# Shaping a minibinder against a bacteriocin

The target is a bacteriocin from Pseudomonas brassicacearum, or possibly one domain of it: MLSEKVKVLTEDSRRLASQIAETESKVKQAAERANSGVIPASPTDVSLAKNIEEAQKLKEASKLIVGGGEAVTLGIFYTKVRNKGEWDYKQRDKTYEDFGNFNYGATGTAAGIPEQVLLRAAGAAQSIAGTSDEKFGNWWTESPYGDDEIDQIWITAGIKYAKSKDF

The starting minibinder has 70 residues: MSDDDFTEEEQEEIMDEAEEILPPLHERLKKLRKEAEDGEEVADILGMIFFIVMHQEYQEVMERIRRERQ

Backbone model:
Amino acid sequence: MLSEKVKVLTEDSRRLASQIAETESKVKQAAERANSGVIPASPTDVSLAKNIEEAQKLKEASKLIVGGGEAVTLGIFYTKVRNKGEWDYKQRDKTYEDFGNFNYGATGTAAGIPEQVLLRAAGAAQSIAGTSDEKFGNWWTESPYGDDEIDQIWITAGIKYAKSKDF
Amino acid sequence: MSDDDFTEEEQEEIMDEAEEILPPLHERLKKLRKEAEDGEEVADILGMIFFIVMHQEYQEVMERIRRERQ
Repeated sequence: MLSEKVKVLTEDSRRLASQIAETESKVKQAAERANSGVIPASPTDVSLAKNIEEAQKLKEASKLIVGGGEAVTLGIFYTKVRNKGEWDYKQRDKTYEDFGNFNYGATGTAAGIPEQVLLRAAGAAQSIAGTSDEKFGNWWTESPYGDDEIDQIWITAGIKYAKSKDF
Repeated sequence: MSDDDFTEEEQEEIMDEAEEILPPLHERLKKLRKEAEDGEEVADILGMIFFIVMHQEYQEVMERIRRERQ
């Protein structure tokens, strides 16, 4: 009977609207926390300052290598931040995902990588891996570049943090 | 050189000039990823390649713009 299908569709629509509202609230909360200058909690054995120092060493090392130095150091940086890399902190526990994004933005900036490259690369890599969500657009247009919007907020916060410290 | 001398609008202009190169390359890498039997290792390599090329294109355009401003 069509009335039963209409009831199911009505309940599904209500559930979707609630999920959208919850998502919008989470995005707003992330933006407010990021704008307040909060640094997300890291694992106890991880130091953001040490990670930034490593990234600065990569930037300096690229200057010493004649021809192709940037490609080598960018490759090393990529292996640290890629899925299951040393700096992919969500692999330890999902509660470190925001710190992982903040660290990517901060260390990428300290390594000398431009903001637009960092922001777009996050979505581009997910698109190549087949893990992107279509609702987030694509990497070469505008924010969030095919990446999760909350992820981009925290990457941006990490970039701003590093710039504020002149890393 | 860094991008901190450039406004957000200027940084977007740099990416816009790479439009003929970067989006087509990205699409070819996605196709190669789909055709590969393995998934995760190939995706890592292709992602690394694209990241390096994107940075190189950004730097080349930025350097050209800086020279034109002198």

The binder lays two helices across the site. The first runs past the target's Arg120, Trp139, Trp140 and Ile128, while the second covers Leu74, Tyr78, Val117 and their neighbours. All binder residues discussed are numbered below 60, and all target residues from 70 upward.

Every structure and binding outcome here is computed, not measured. Each variant is built on, and compared with, the best design so far, called the template.

## 1. Position 19

Would isoleucine in place of Glu19, which rests on the target's Trp140, strengthen the binder's grip?

Yes, predicted binding strengthens, and Ile19 joins the template. It touches Arg120 as well as Trp140, and Met15 gains Val117, although Asp3 loses its contacts. A nonpolar side chain probably suits the indole ring better than a carboxylate does.

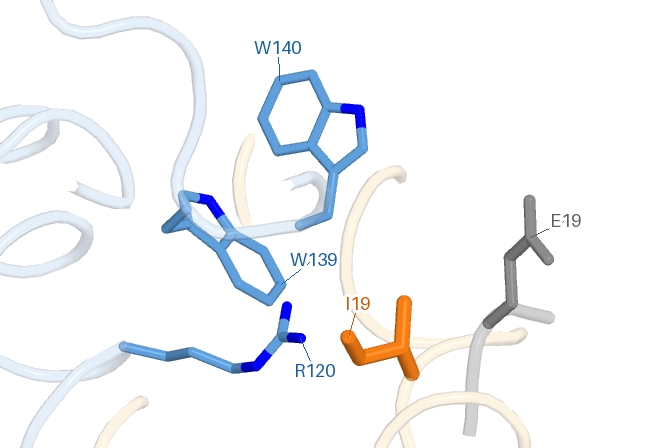
Isoleucine (new, orange) in place of Glu19 (old, gray), with the target's Arg120, Trp139 and Trp140 (blue). Throughout, dashed lines are the polar contacts of just the one model drawn; only those that persist from model to model count as bonds in the text.

## 2. Positions 33 and 51

The binder's Arg33 touches Ile128, and Phe51 sits among Leu74, Phe77, Tyr78, Ile113, Val117 and Ala121. Do histidine in place of Arg33 and leucine in place of Phe51 make the association less stable?

Yes, modelled stability falls. His33 hydrogen-bonds to the Ile128 backbone, but Leu51 keeps only Leu74 and Tyr78. An underfilled pocket is a likely cause, though the mutations are not separated.

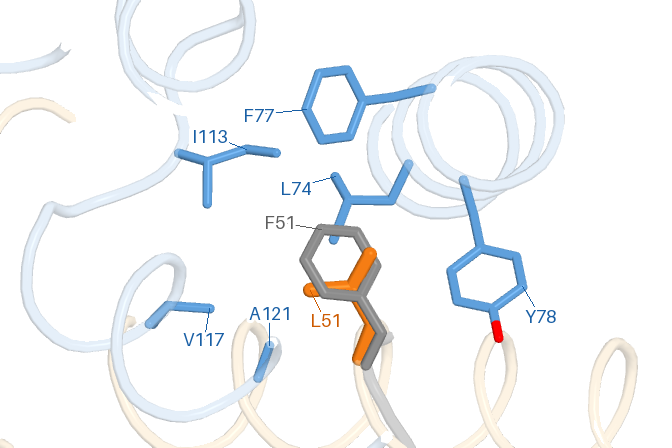
Leucine in place of Phe51, with the target's Leu74, Phe77, Tyr78 and Val117.

## 3. Position 26

The binder's His26 lies against Ile128 and hydrogen-bonds to Trp139 and the Ala124 backbone. Is a variant with tyrosine in its place worse at binding?

No, it is predicted to be equivalent, so the template stands. Tyr26 hydrogen-bonds to Ser127 instead and reaches Trp140, while Pro23 loses Trp139. Gains and losses appear to cancel.

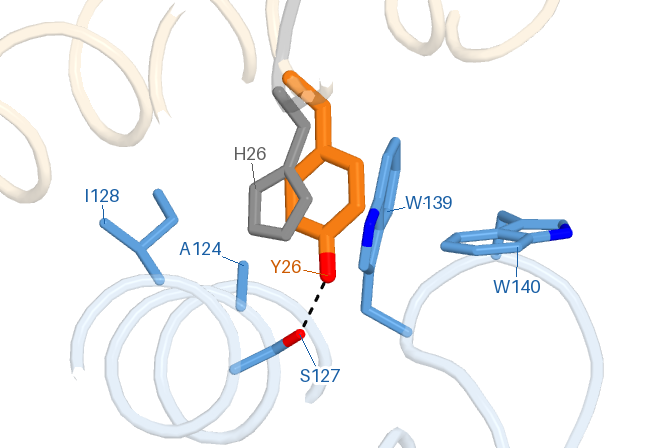
Tyrosine in place of His26, with the target's Ser127, Ile128, Trp139 and Trp140.

## 4. Position 52

How does threonine in place of Ile52, which leans on the target's Ala71, affect recognition?

Predicted recognition suffers. Thr52 only grazes Ala71, suggesting that a shorter, more polar side chain covers this nonpolar spot poorly.

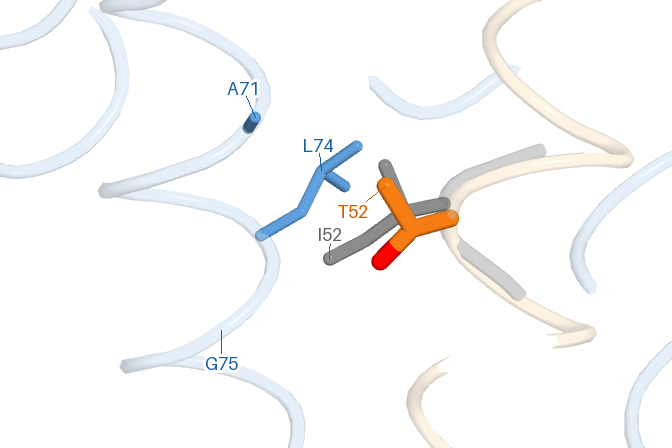
Threonine in place of Ile52, with the target's Ala71, Leu74 and Gly75.

## 5. Positions 22 and 52

The binder's Leu22 touches Trp139, and Ile52 touches Ala71. What do phenylalanine in place of Leu22 and leucine in place of Ile52 do to the interaction?

They loosen it in the model. Both keep their partners and Leu52 adds Leu74, but Pro23, His26 and Leu29 each give up a contact. The bulkier Phe22 may be nudging the first helix aside.

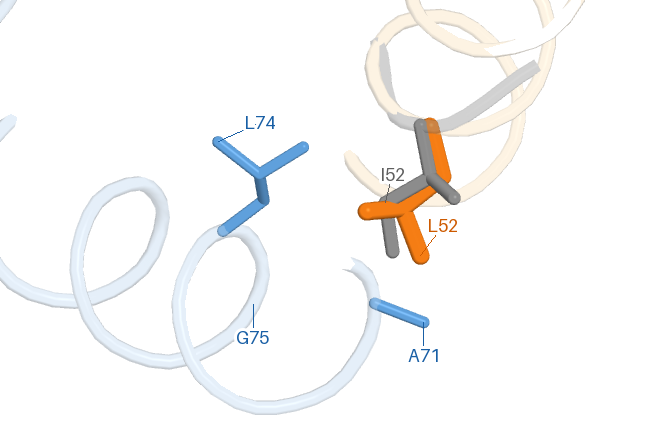
Leucine in place of Ile52, with the target's Ala71, Leu74 and Gly75.

## 6. Positions 11 and 22

Would serine in place of Gln11, which skims Glu115, Gln116 and Lys163, together with glutamine in place of Leu22, on Trp139, strengthen the grip?

No, the predicted grip weakens greatly. Ser11 still brushes Gln116 and Gln22 still meets Trp139, so contacts explain little. Partly burying a polar amide against the ring could be costly.

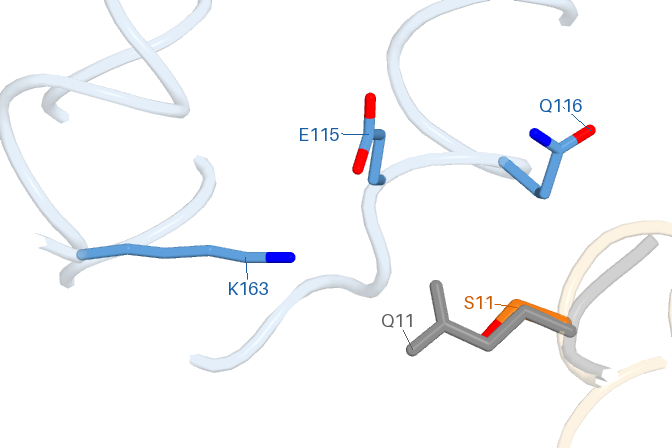
Serine in place of Gln11, with the target's Glu115, Gln116 and Lys163.

## 7. Positions 50 and 58

The binder's Phe50 fits against Ala124, Ile128 and Trp139, and Tyr58 covers Pro114 and Val117. Do leucine in place of Phe50 and glutamate in place of Tyr58 destabilise the association?

Yes, the computed association is far less stable. The binder cannot be placed reliably, so new contacts are unknown. Removing both rings and bringing a charge to a nonpolar patch may undermine the second helix's hold.

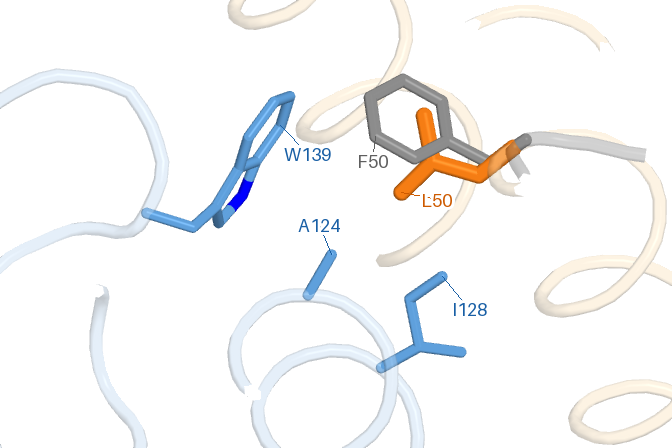
Leucine in place of Phe50, with the target's Ala124, Ile128 and Trp139.

## 8. Positions 30 and 47

The binder's Lys30 rests on Ile128, while Gly47 hardly reaches Tyr78 and Ile128. Is a variant with glutamate in place of Lys30 and tryptophan in place of Gly47 worse at binding?

Yes, it is predicted to be worse. Glu30 hydrogen-bonds to Ser127, and Trp47 reaches Tyr78, Val81, Ala121, Ala125 and Ile128. Yet His26 and Leu29 lose contacts, and Glu40 loses its salt bridge to Lys84. The large ring may wedge the surfaces apart.

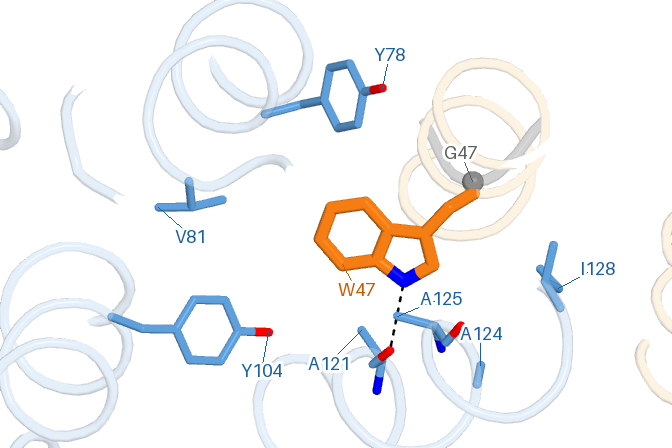
Tryptophan in place of Gly47, with the target's Tyr78, Val81, Ala121 and Ile128.

## 9. Position 4

How does glutamate in place of Asp4, a loop residue with no lasting target contact, affect recognition?

Recognition looks essentially the same in the prediction, and the template keeps Asp4. Glu4 comes near the similarly charged Asp166, apparently at little cost.

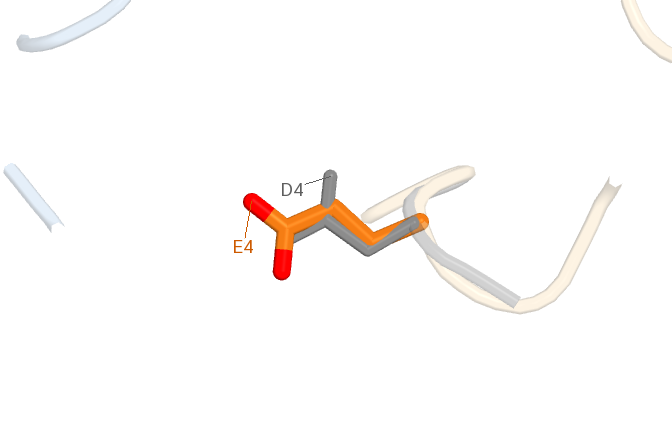
Glutamate in place of Asp4, with no target residue close enough to draw.

## 10. Positions 22 and 54

The binder's Leu22 meets Trp139, and Met54 spans Val117, Arg120, Ala121 and Trp139. What do phenylalanine in place of Leu22 and isoleucine in place of Met54 do to the interaction?

The modelled interaction loosens. Both new residues touch only Trp139, and His26 shifts toward Ser127 and Trp140. Branched isoleucine seems to lack methionine's reach, though Phe22 could also contribute.

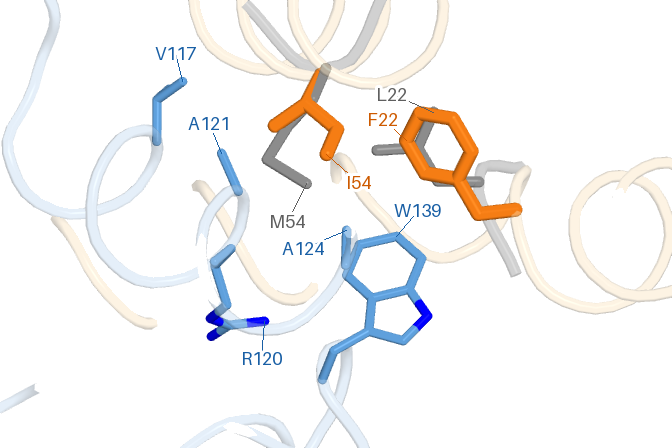
Isoleucine in place of Met54 and phenylalanine in place of Leu22, with the target's Val117, Arg120, Ala121 and Trp139.

## 11. Position 32

Would glutamate in place of Leu32, which has no regular partner on the target, strengthen the grip?

No, predicted binding stays roughly where it was, and the mutation is not kept. Glu32 also stays clear of the target, which probably explains the tolerance.

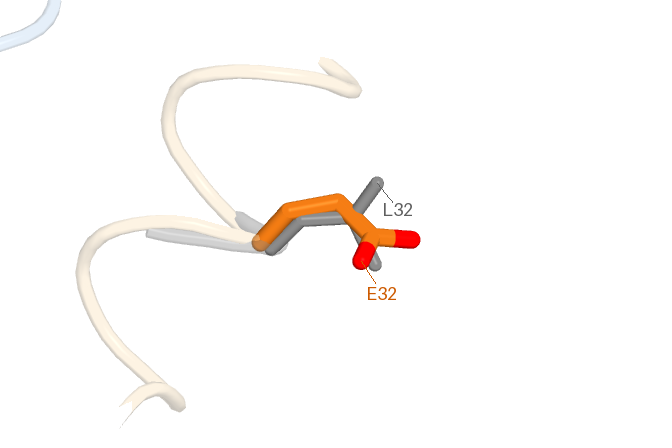
Glutamate in place of Leu32, with no target residue near enough to show.

## 12. Positions 44 and 47

The binder's Asp44 forms a salt bridge with Arg82, and Gly47 lies just within reach of Tyr78 and Ile128. Do valine in place of Asp44 and phenylalanine in place of Gly47 make the association less stable?

Yes, predicted stability drops. Val44 touches Arg82 but cannot pair with its charge. Phe47 contacts Tyr78, Ala124, Ala125 and Ile128, while Ala43 loses Ala129 and Phe50 loses Ile128. Either the missing bridge or crowding could be responsible.

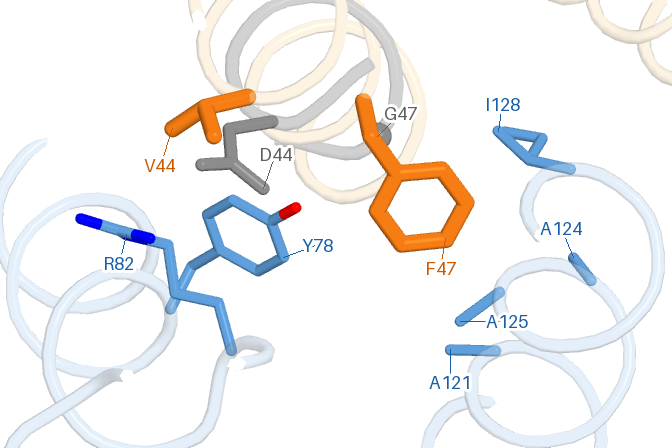
Phenylalanine in place of Gly47 and valine in place of Asp44, with the target's Tyr78, Arg82 and Ile128.

## 13. Positions 23 and 26

The binder's Pro23 sits on Trp139 and Trp140, and His26 meets Ala124, Ile128 and Trp139. Is a variant with methionine in place of Pro23 and tyrosine in place of His26 worse at binding?

No, it is predicted to be far better, and both mutations enter the template alongside Ile19. Met23 and Tyr26 each touch both tryptophans, and Tyr26 hydrogen-bonds to Ser127. Tyrosine alone made little difference, which points to Met23, by itself or in partnership. Methionine can mould to the rings, and removing proline may also steady the helix.

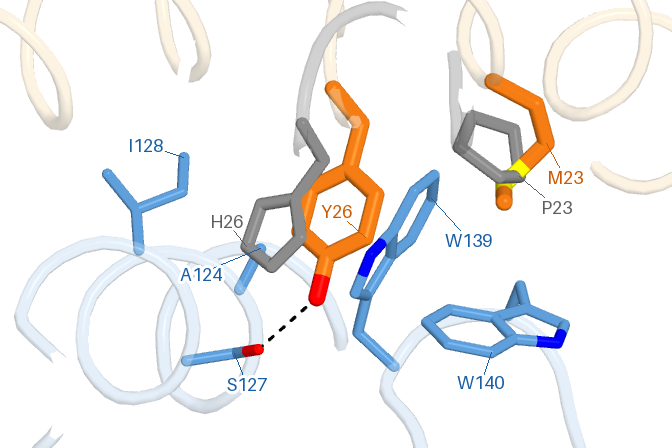
Methionine in place of Pro23 and tyrosine in place of His26, with the target's Ser127, Ile128, Trp139 and Trp140.

## 14. Positions 22 and 58

The binder's Leu22 touches Trp139, and Tyr58 now covers Pro114, Gln116 and Val117. How do glutamine in place of Leu22 and tryptophan in place of Tyr58 affect recognition?

Computed recognition suffers badly. Gln22 stays on Trp139, but Trp58 lacks the Gln116 contact, Met15 and Phe51 lose Val117, and Tyr26 loses its hydrogen bond. Both variants with Gln22 fall steeply, making it a suspect, though it is never tried alone.

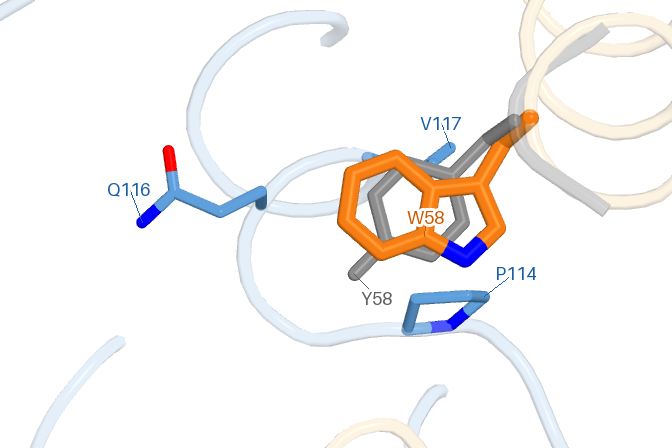
Tryptophan in place of Tyr58, with the target's Pro114, Gln116 and Val117.

## 15. Position 3

What does glutamate in place of Asp3, a loop residue just brushing the target's Pro114, do to the interaction?

Nothing notable is predicted, and the template is unchanged. Glu3 settles on Pro114 and hydrogen-bonds to the Glu115 backbone, but repulsion from that residue's side chain may offset the gain.

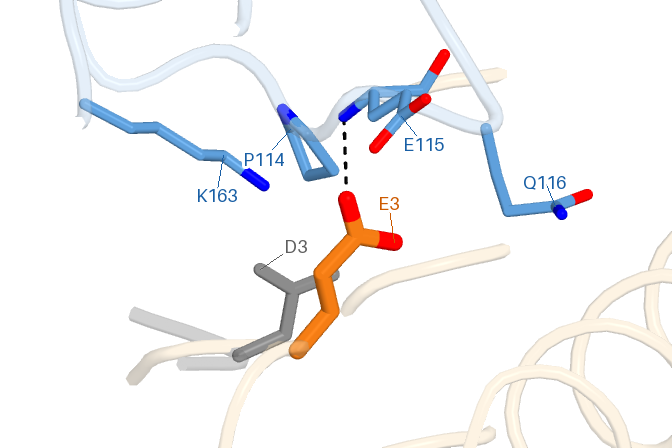
Glutamate in place of Asp3, with the target's Pro114 and Glu115.

## 16. Positions 33 and 58

Would phenylalanine in place of Arg33, on Ile128 and Ala129, and histidine in place of Tyr58, on Pro114, Gln116 and Val117, strengthen the grip?

No, the modelled grip is much weaker. Phe33 keeps arginine's partners, but His58 misses Gln116, Phe51 loses Val117, and Tyr26 loses its hydrogen bond. Tyrosine's particular shape may matter at 58, although every replacement there comes with another mutation.

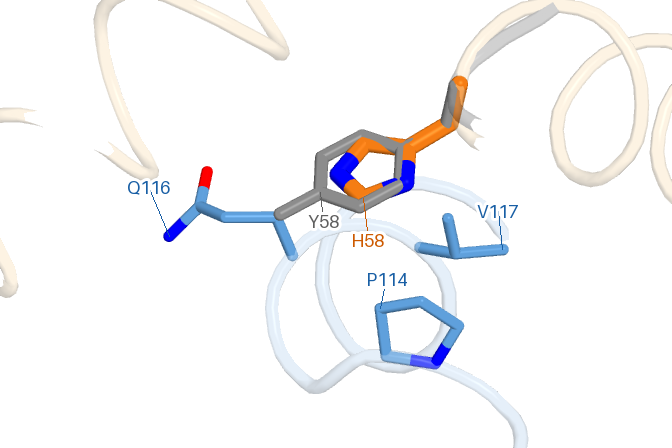
Histidine in place of Tyr58, with the target's Pro114, Gln116 and Val117.

## 17. Positions 12 and 50

The binder's Glu12 grazes Gln116, and Phe50 lies against Ala124, Ile128 and Trp139. Do serine in place of Glu12 and tyrosine in place of Phe50 destabilise the association?

Yes, it is predicted to be less stable. Ser12 remains marginal and Tyr50 keeps the same partners, so contacts give no clear explanation. The added hydroxyl may sit poorly in nonpolar surroundings.

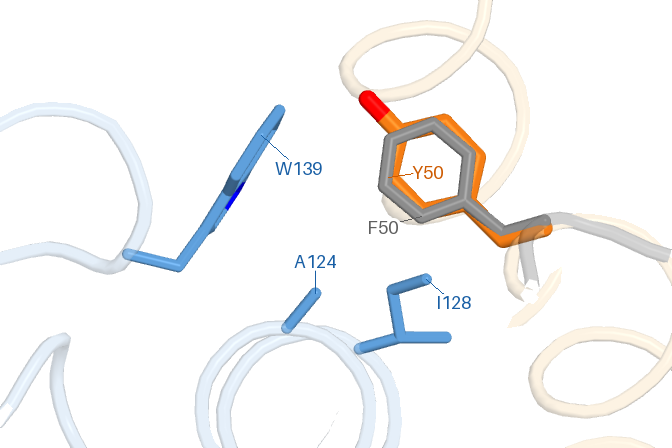
Tyrosine in place of Phe50, with the target's Ala124, Ile128 and Trp139.

## 18. Positions 12 and 15

The binder's Glu12 skims Gln116, while Met15 lies across Gln116, Val117 and Arg120. Is a variant with arginine in place of Glu12 and tyrosine in place of Met15 worse at binding?

Yes, it is predicted to be far worse. Arg12 finds no stable partner, Tyr15 and Phe51 are both off Val117, and Tyr58 loses Gln116. A rigid ring may disrupt packing that flexible methionine allows, and the charge reversal near Arg120 could add to the cost.

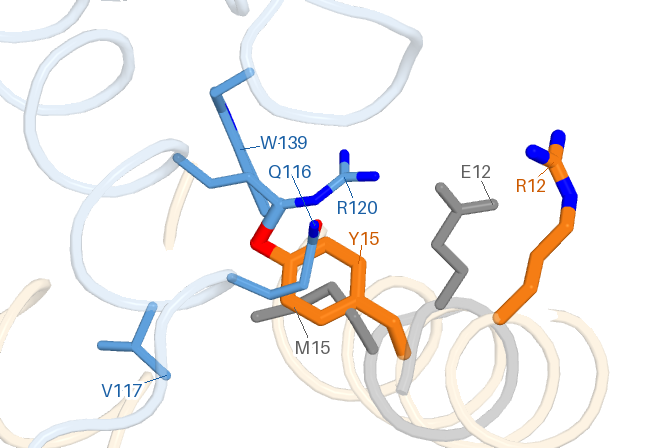
Tyrosine in place of Met15 and arginine in place of Glu12, with the target's Gln116, Val117 and Arg120.

## 19. Position 26

The binder's Tyr26 hydrogen-bonds to Ser127 and touches Ile128, Trp139 and Trp140. How does tryptophan in its place affect recognition?

Predicted recognition is essentially unchanged, so Tyr26 stays. Trp26 adds Ala124 but gives up the hydrogen bond, while Leu29 and Phe50 lose Ile128. The position seems to accept several aromatic rings, each with trade-offs.

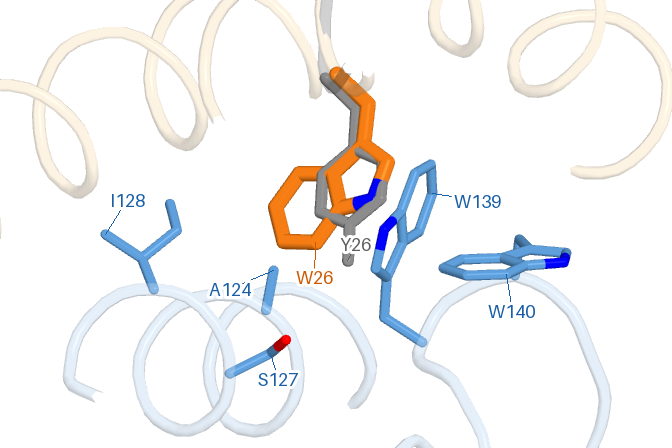
Tryptophan in place of Tyr26, with the target's Ala124, Ser127, Ile128, Trp139 and Trp140.

## What this target wants

The best design is variant 13, carrying Ile19, Met23 and Tyr26. Its interface is modelled with confidence, and it is predicted to bind far better than the start.

Its sequence is: MSDDDFTEEEQEEIMDEAIEILMPLYERLKKLRKEAEDGEEVADILGMIFFIVMHQEYQEVMERIRRERQ

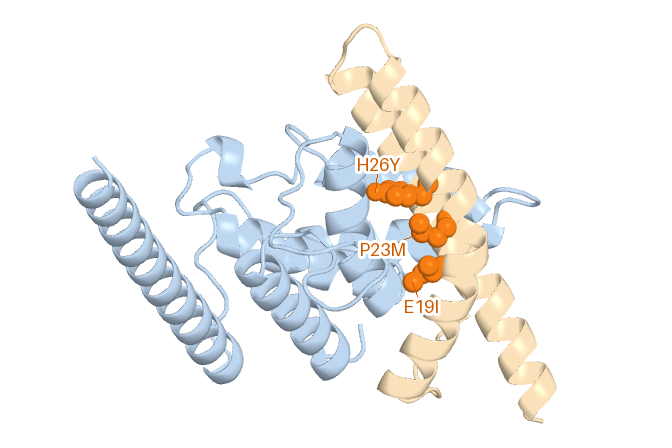
The final complex, with the target pale blue, the binder pale orange and the mutated side chains as orange spheres.

On the binder's first helix, the predictions favor nonpolar cover for the target's Trp139 and Trp140: isoleucine at 19, leucine at 22 and methionine at 23, with an aromatic ring at 26. Flexible Met15 suits the surface around Val117.

On the second helix, they favor keeping Phe50 against Ile128, Phe51 in the pocket by Leu74 and Tyr78, Ile52 on Ala71, Met54 across Val117 and Ala121, and Tyr58 over Pro114. Asp44 and Glu40 supply salt bridges to the target's Arg82 and Lys84.

The predictions argue against large rings at 47, glutamine or phenylalanine at 22, and smaller or more polar replacements in the nonpolar core, though most of these warnings rest on paired mutations. The changes tried at peripheral positions 3, 4 and 32 matter little. Added bulk is no guarantee of better predicted binding, especially when it pushes neighbouring side chains off the target.